# Designing a nanobody against L-rhamnose mutarotase

Our target was L-rhamnose mutarotase from an Acidimicrobiaceae bacterium: MDYGCLTFRLRAGREEEYKRRHTEVWAELEEALRNEGFKKDAVFIAGRQVVVYLEHPDDVRRGLERIAEMDVSKRWSEYFSDLMLEEPVEAELVWRLT

The starting nanobody, numbered sequentially like the target, was: QVQLQESGGGLVQPGGSLRLSCAASGFDFRYKRNGWFRQAPGKEREFVAASNALFGSTNYADSVKGRFTISTDNAKNTVYLQMNSLNSGDTAVYYCAAGSFLLFRSTSPSDYTYWGQGTQVTVSS

Backbone model:
């Protein structure tokens, strides 16, 4: 199992809108994530900080690259880009309980 | 088929300016992280600048901050590198590169999938 974590900040005042847009994640996007083999995709928010946790049986980064070429992923990313203060960064995995 | 083609290199005097272009075909650069790397003789390729049009972000190597500017022309599917205040340390082959727009803030050449052939920039008096 490969683990991924992305983090970024939202623009001030956009926190509630960010959460609201996640109340109805597009079925096409969910299907694409499942078909690509992602086992977990969880979005956390603490104030303006967003954390996205990912699990993939093989390679999270390669899975994200394949998803990024799909139209649904491009539309979803555009849908959220106006709320983001900064582009995401990859967090380093430093420890896990196995 | 994705292709990247650089142009605009040449010989320039110290303190001069050049603008490099990278024309892309086979993809829409709005959905790519587009980067510039350079390689001087006997050295490893090093990161120069990158942009991510979807997120409206740019990042630069410390050695070029304030002197180089990356920009885009959506109508031409082209990325530019404006290089001002050039010095001999900027002499190198400059490469255009592209990767997934989800390769956030990457400065590593291994994260970029597509590469141009390179264009020579020579700064000499």
């Amino acid at each position: 199992m490969d683990y991924g974590c992305l983090t970024f900040r939202l623009r001030a005042g956009r926190e509630e809108e960010y959460k609201r847009r996640h109340t109805e994640v597009w079925a096409e996007l969910e299907e694409a994530l499942r078909n690509e083999g992602f086992k977990k995709d969880a979005v956390f928010i603490a104030g303006r900080q967003v954390v996205v946790y990912l699990e993939h049986p093989d390679d999270v980064r390669r899975g994200l690259e394949r998803i990024a070429e799909m139209d649904v992923s491009k539309r979803w990313s555009e849908y959220f880009s106006d709320l983001m203060l900064e582009e995401p960064v990859e967090a380093e995995l430093v420890w896990r309980l196995t | 088929q994705v292709q990247l083609q650089e142009s605009g290199g040449g010989l320039v005097q110290p303190g001069g300016s050049l603008r490099l272009s990278c024309a892309a075909s086979g993809f829409d650069f709005r959905y790519k992280r587009n980067g510039w790397f350079r390689q001087a003789p006997g050295k490893e390729r090093e990161f120069v600048a990158a942009s991510n049009a979807l997120f409206g972000s740019t990042n630069y190597a410390d050695s070029v901050k304030g002197r180089f500017t990356i920009s885009t022309d959506n109508a031409k599917n082209t990325v530019y590198l404006q290089m001002n205040s050039l010095n001999s340390g900027d002499t190198a082959v400059y490469y255009c590169a592209a990767g997934s727009f989800l390769l956030f803030r990457s400065t590593s050449p291994s994260d970029y999938t597509y590469w141009g052939q390179g264009t020579q920039v020579t700064v000499s008096s």

Every structure and outcome here came from computation, and none was measured at the bench.

## CDR1 and CDR3 along the target's helices

The first trial put glycine in place of Ser100 in the binder's CDR3, and predicted binding was weaker. The serine had rested against the target's Glu65, in a helix. With glycine, the binder could not be placed reliably, so there were no new contacts to compare. Glycine removes the side chain and frees the backbone, and either effect may have mattered. The starting design remained the template, by which I mean the best design so far.

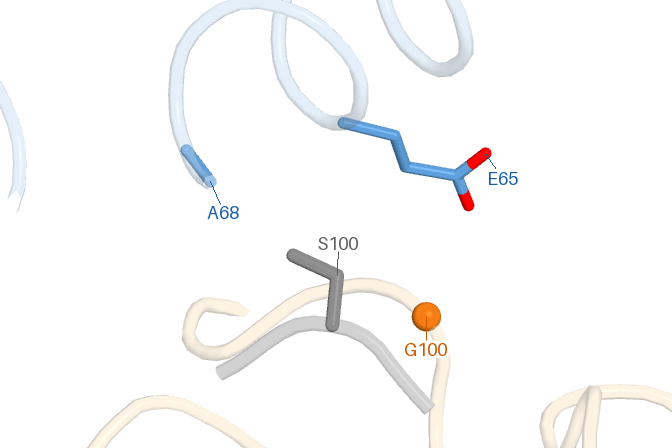
Glycine in place of the binder's Ser100, with the old residue in gray, the new one in orange and the target's Glu65 and Ala68 in blue. Only one of the repeated predictions is pictured each time, with dashes for its possible hydrogen bonds; some don't hold up in repeat predictions, and the text doesn't count them.

Next came aspartate in place of Tyr31 in CDR1, and computed binding went down. The tyrosine had lain against the target's Lys74 and Glu78 and formed a hydrogen bond with the glutamate. The variant's position was uncertain, but a short, negative side chain was plausibly a poor substitute for a ring beside an acidic residue. We kept the template.

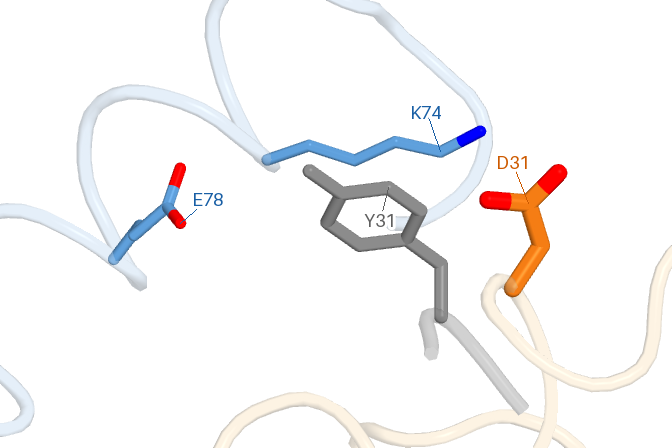
Aspartate in place of the binder's Tyr31, with the target's Lys74 and Glu78.

The third trial made two replacements in CDR3, glutamine in place of Phe101 and phenylalanine in place of Leu103, and predicted affinity decreased. Phe101 had touched the target's Ala68 and Ser77, whereas glutamine found no lasting partner. The new ring at 103 kept leucine's contact with the target's Arg61 and also reached Glu65 and Glu90. Elsewhere, the binder's Leu54 picked up the target's Ser81, but its Arg33 lost a salt bridge to the target's Glu87, and its Ser100 parted from Glu65. Notice that wider contact at one position did not ensure a better interface. Neither replacement was kept.

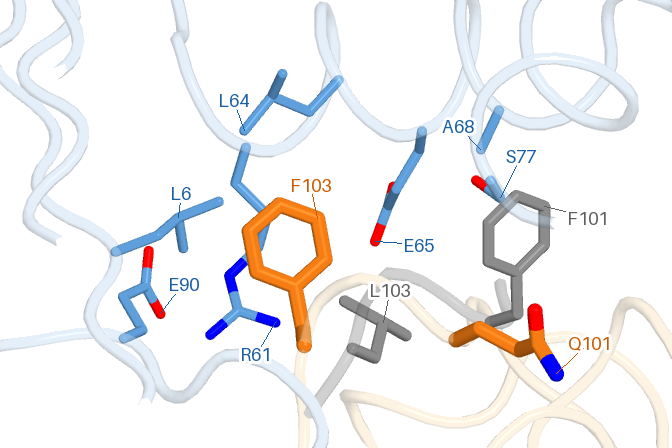
Glutamine in place of the binder's Phe101 and phenylalanine in place of its Leu103, with target residues including Arg61, Glu65, Ala68, Ser77 and Glu90.

In the fourth trial, phenylalanine in place of Tyr31 together with leucine in place of Ser100 was predicted to be harmful. One removed the hydroxyl that had bonded to the target's Glu78, and the other put a bulkier, oily group where serine had met the target's Glu65. No dependable arrangement of the complex emerged, and the two effects could not be separated. The template stood.

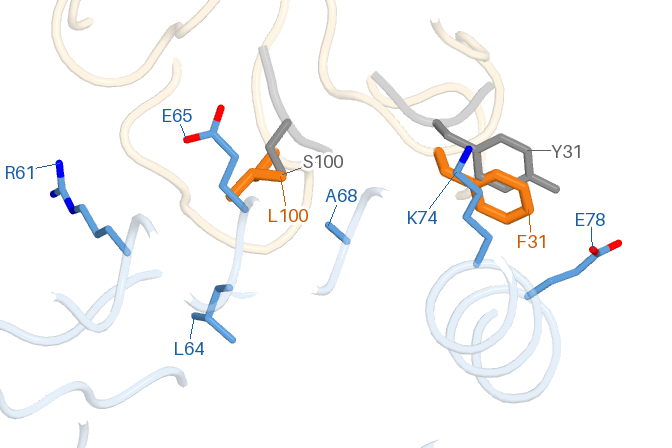
Phenylalanine in place of the binder's Tyr31 and leucine in place of its Ser100, with target residues including Glu65, Lys74 and Glu78.

## CDR2 and the target's loop

The fifth trial put tyrosine in place of Phe55 in CDR2, and predicted binding was much stronger. Both rings sat against the same target residues: Met84 and Glu87 in a loop, and Pro88 in the adjoining strand. The new contacts appeared elsewhere. The binder's Asn52 settled against the target's Glu87, and its Thr113 formed a hydrogen bond with the target's Glu65.

A hydroxyl may have suited this partly polar patch while leaving the ring's packing intact, but the contacts did not really explain so large a gain. The design with Tyr55 became the template.

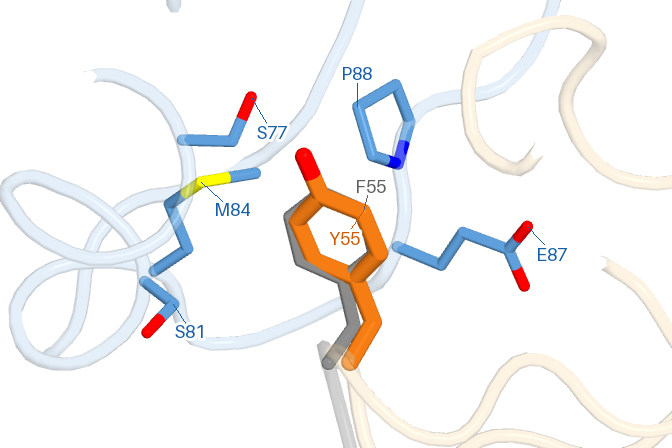
Tyrosine in place of the binder's Phe55, with the target's Ser77, Ser81, Met84, Glu87 and Pro88.

## The helical surface from Glu65 to Glu78

The sixth trial combined tyrosine in place of Arg30 in CDR1 with lysine in place of Thr113 in CDR3, and predicted affinity increased. Arg30 had made no consistent contact, while the tyrosine leaned on the target's Glu78. At 113 the opposite happened: threonine's hydrogen bond to the target's Glu65 disappeared, and lysine had no regular partner. The added ring may have helped, or the lysine's charge may have suited the acidic surface from a distance. Neither was tried alone, and both went into the new template.

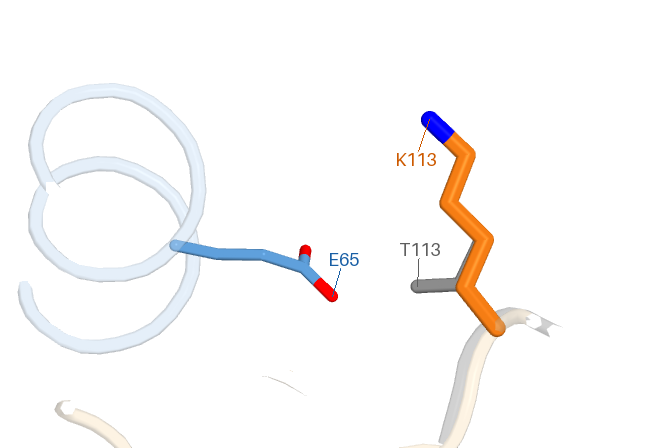
Lysine in place of the binder's Thr113, with the target's Glu65.

For the seventh trial we had arginine in place of Phe101 and lysine in place of Ser108, both in CDR3, and computed binding went down. In this template, Phe101 lay across the target's Ala68, Lys74 and Ser77. Arginine still touched Ala68 and Lys74, and it made hydrogen bonds to Ser73, Ser77 and the backbone of Ala68 and Ser73. Position 108 had no stable contact before or after.

The binder's Leu102 gained contact with the target's Leu64, while its Asn52 and Leu103 lost their packing against Glu87 and Glu65, respectively. Perhaps the new hydrogen bonds could not repay the cost of drawing a charged group out of water. The template did not change.

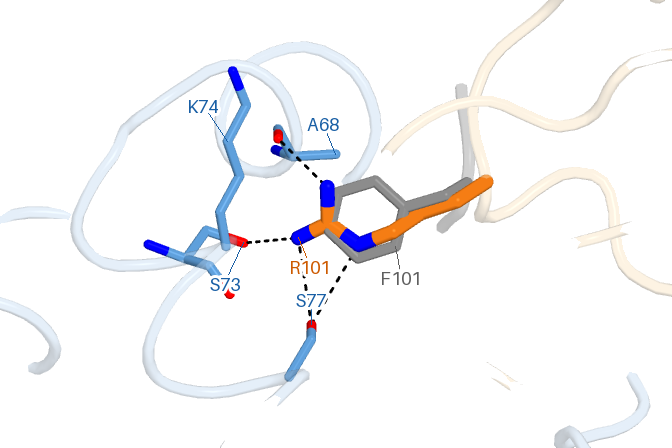
Arginine in place of the binder's Phe101, with the target's Ala68, Ser73, Lys74 and Ser77.

The eighth trial tested arginine in place of Phe101 alone, and predicted binding was much weaker. This time the arginine left the ring's old patch and only grazed the target's Arg61. The binder's Phe104 gained contact with the target's Val89, but its Ser57, Ser100 and Leu103 all lost packing. The same replacement had now been modelled in two quite different ways, which gave us reason to doubt those earlier hydrogen bonds. Phe101 stayed.

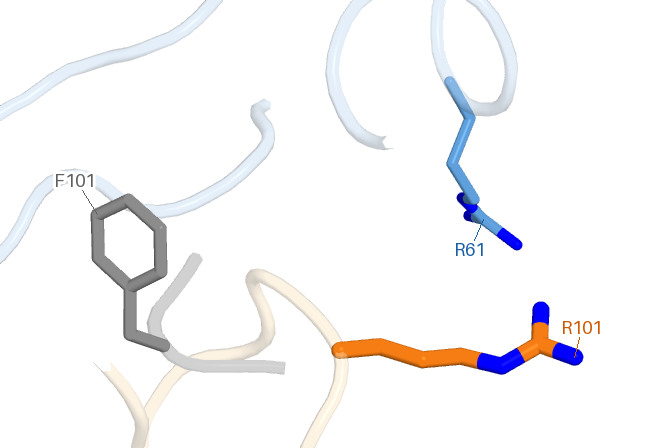
Arginine in place of the binder's Phe101, with the target's Arg61 and the old binder overlaid on the new pose.

## CDR3 at the target's strands and arginines

The ninth trial put leucine in place of the binder's Phe104, and predicted affinity decreased sharply. The ring had reached the target's Leu6, in a strand, as well as Glu87 and Pro88. Leucine kept Glu87 and Pro88 but missed Leu6. The binder also lost packing by Tyr31 and Asn52, along with the hydrogen bond from its Arg105 backbone to the target's Glu87. Being hydrophobic was apparently not enough here, and the template kept its ring.

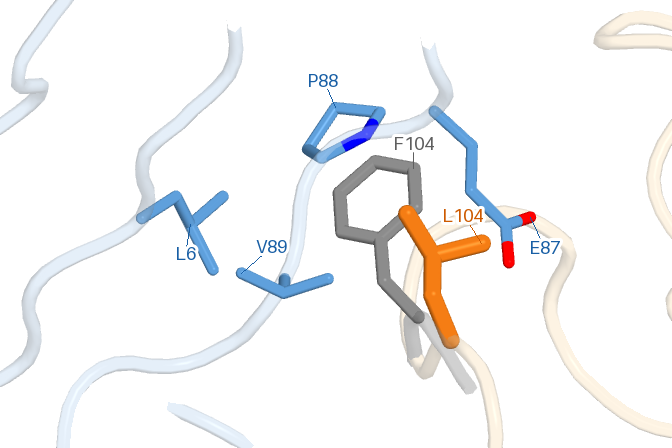
Leucine in place of the binder's Phe104, with the target's Leu6, Glu87, Pro88 and Val89.

In the tenth trial, serine in place of the binder's Asp111 was predicted to be very harmful. Aspartate had formed salt bridges with the target's Arg61 and Arg62, both in a helix, and serine held neither. The binder's Arg105 now lay against Arg61, bringing positive charges together, and its Asn52, Phe104 and Arg105 each lost an interaction with the target's Glu87. The negative charge probably helped anchor CDR3 at this basic patch. We retained it.

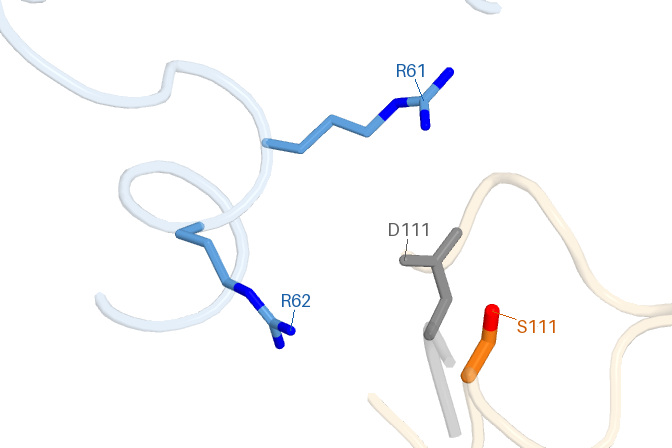
Serine in place of the binder's Asp111, with the target's Arg61 and Arg62.

The eleventh trial brought aspartate in place of the binder's Arg105, and computed binding went far down. Arginine had bonded to the target's Glu87 through its own backbone, made hydrogen bonds to the backbone of Glu87 and Pro88, and rested on Val89. Aspartate merely brushed Glu87. The binder's Leu102 and Phe104 gained some packing, while its Asn52 and Phe101 lost some. A short acid likely lacked arginine's reach and hydrogen-bond donors, and it may have been repelled by the glutamate. The template was unchanged.

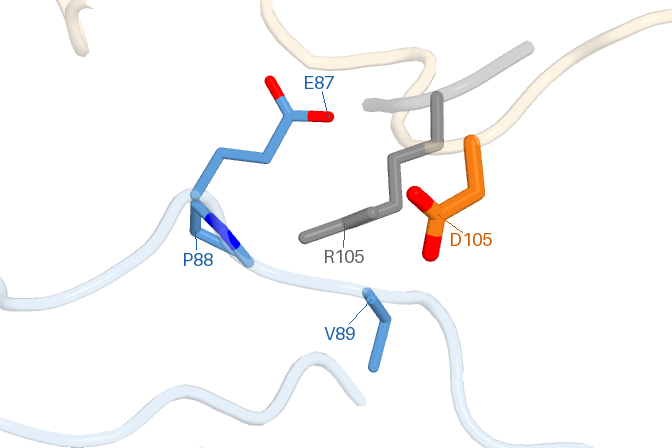
Aspartate in place of the binder's Arg105, with the target's Glu87, Pro88 and Val89.

The twelfth trial paired arginine in place of Phe101 with phenylalanine in place of Tyr112, both in CDR3, and predicted binding was far weaker. Arginine gave up the ring's helical patch for faint contact with the target's Arg61 and Glu90. Neither residue at 112 engaged the target consistently. The binder's Ser100 came away from the target's Glu65, and its Arg105 lost the bond to the backbone of Glu87. Since arginine at 101 had done badly alone, it was the likelier cause. Both replacements were dropped.

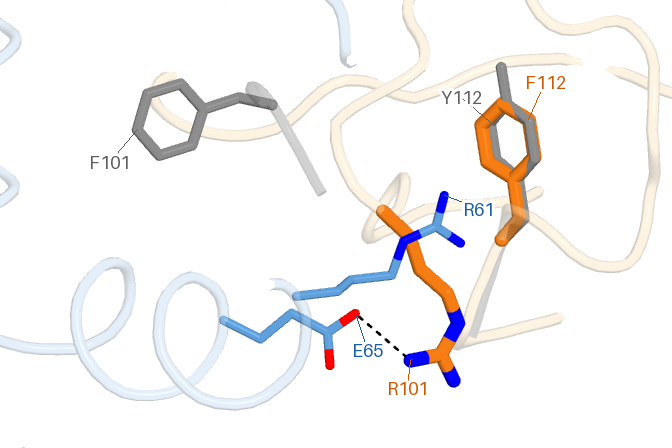
Arginine in place of the binder's Phe101 and phenylalanine in place of its Tyr112, with the target's Arg61 and Glu65 and the old binder overlaid on the new pose.

## Hydroxyls facing the target's Glu78 and Glu87

With phenylalanine in place of Tyr30 in CDR1 and alanine in place of Ser57 in CDR2, the thirteenth trial saw predicted affinity decrease. Each replacement removed a hydroxyl. The ring at 30 still touched the target's Glu78. Alanine still touched the target's Glu87 but could not make serine's hydrogen bond to it, and the binder's Asn52 and Arg105 lost interactions with that residue too. This pointed toward position 57, though the pair could not prove it. The template kept both hydroxyls.

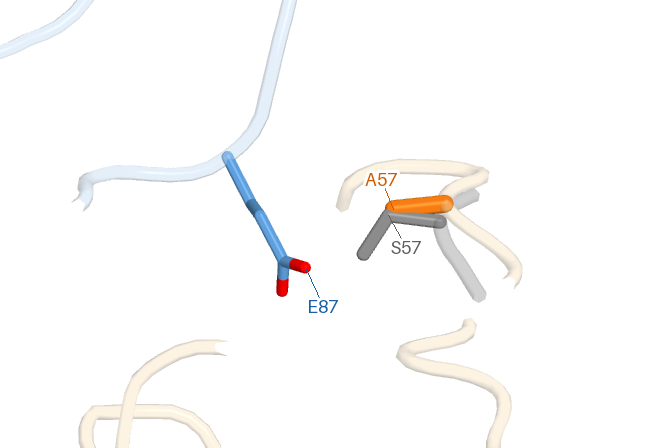
Alanine in place of the binder's Ser57, with the target's Glu87.

The fourteenth trial put phenylalanine in place of the binder's Tyr31, now on its own, and computed binding went down. The ring stayed against the target's Lys74 but lost both the packing and the hydrogen bond with Glu78. The binder's Tyr30 bonded to that glutamate instead, and its Leu54 reached the target's Ser81, apparently without making up the difference. Because only a hydroxyl had been removed, this was good evidence for its value in the prediction. Tyr31 remained.

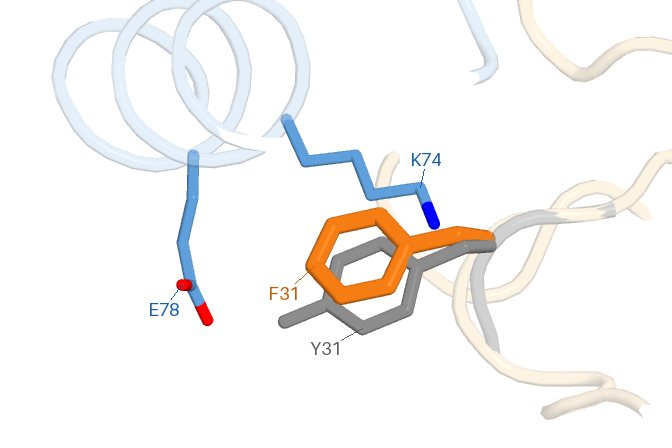
Phenylalanine in place of the binder's Tyr31, with the target's Lys74 and Glu78.

## The rings and arginines of CDR1 and CDR3

In the fifteenth trial, isoleucine in place of the binder's Phe104 was predicted to be strongly harmful. Where the ring had spanned the target's Leu6, Glu87 and Pro88, the variant gave no trustworthy placement. Taken with the leucine result, this suggested that the site favored a longer, flat aromatic side chain over a branched one. We stayed with the template.

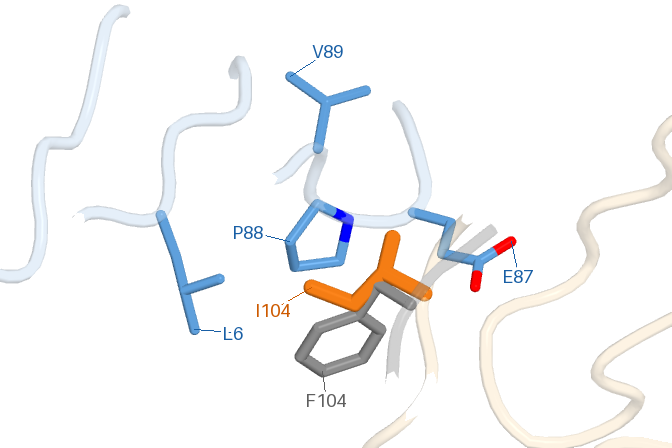
Isoleucine in place of the binder's Phe104, with the variant overlaid on the earlier pose beside the target's Leu6, Glu87, Pro88 and Val89.

The sixteenth trial combined aspartate in place of the binder's Tyr30 with leucine in place of its Phe101, and predicted affinity decreased greatly. The complex was too uncertain to read new contacts from. An acid at 30 could have been repelled by the target's Glu78, and leucine might have covered the target's Ala68, Lys74 and Ser77 less well than the ring had. Neither replacement was carried forward.

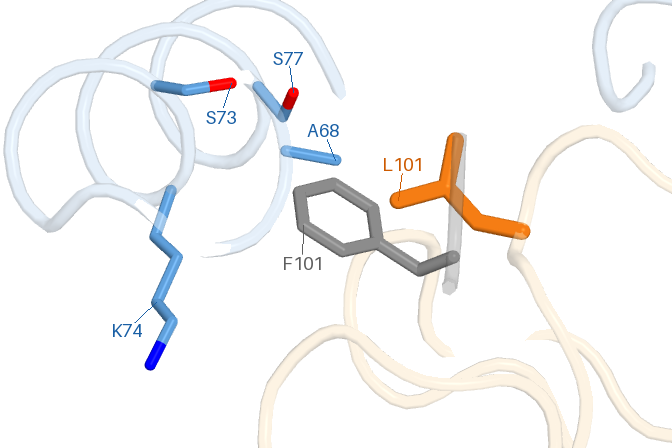
Leucine in place of the binder's Phe101, with the target's Ala68, Ser73, Lys74 and Ser77.

The seventeenth trial put lysine in place of the binder's Arg33 and tryptophan in place of its Arg105, and predicted binding was much weaker. Both arginines had engaged the target's Glu87, the first by a salt bridge and the second by hydrogen bonds. Lysine kept the charge but lacked arginine's broad bonding group, while tryptophan was bulky and neutral. With no reliable structure and no separate test of either, we could not divide the blame. The template held.

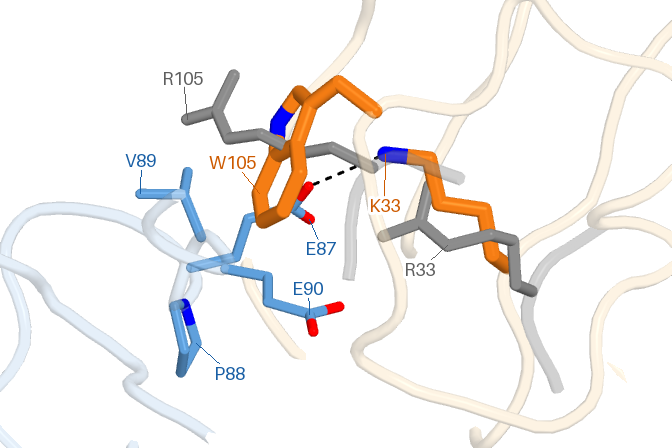
Lysine in place of the binder's Arg33 and tryptophan in place of its Arg105, with the target's Glu87, Pro88, Val89 and Glu90.

## The whole interface

The best design overall came from the sixth trial, with tyrosine in place of Arg30, tyrosine in place of Phe55 and lysine in place of Thr113. Its predicted binding was much stronger than that of the starting nanobody, although its interface was modelled with only moderate confidence.

Its sequence was: QVQLQESGGGLVQPGGSLRLSCAASGFDFYYKRNGWFRQAPGKEREFVAASNALYGSTNYADSVKGRFTISTDNAKNTVYLQMNSLNSGDTAVYYCAAGSFLLFRSTSPSDYKYWGQGTQVTVSS

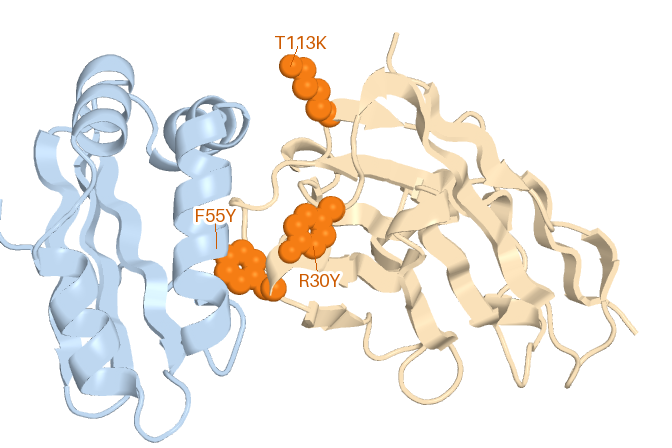
The whole final complex, with the target in pale blue, the binder in pale orange and the side chains that differ from the start as orange spheres.

So what did this target want from a binder? Around its Glu87 and the neighboring strands, the predictions favored tyrosine at binder position 55, phenylalanine at 104 and arginine at 105. The binder's Arg33, Asn52 and Ser57 supplied polar partners for that glutamate, though none was tested alone. Along the target's helices, the predictions favored Tyr31 with its hydroxyl on Glu78, Phe101 across Ala68, Lys74 and Ser77, and the negative charge of Asp111 opposite Arg61 and Arg62. The binder's Tyr30 and Lys113 were favored as a pair.

The predictions argued against acids at binder positions 31 and 105, near the target's glutamates, and against glycine at 100, arginine at 101, branched aliphatic side chains at 104 and loss of the charge at 111. Above all, they favored keeping the aromatic rings and charge pairs in place, with tyrosine where a ring met an acidic part of the target.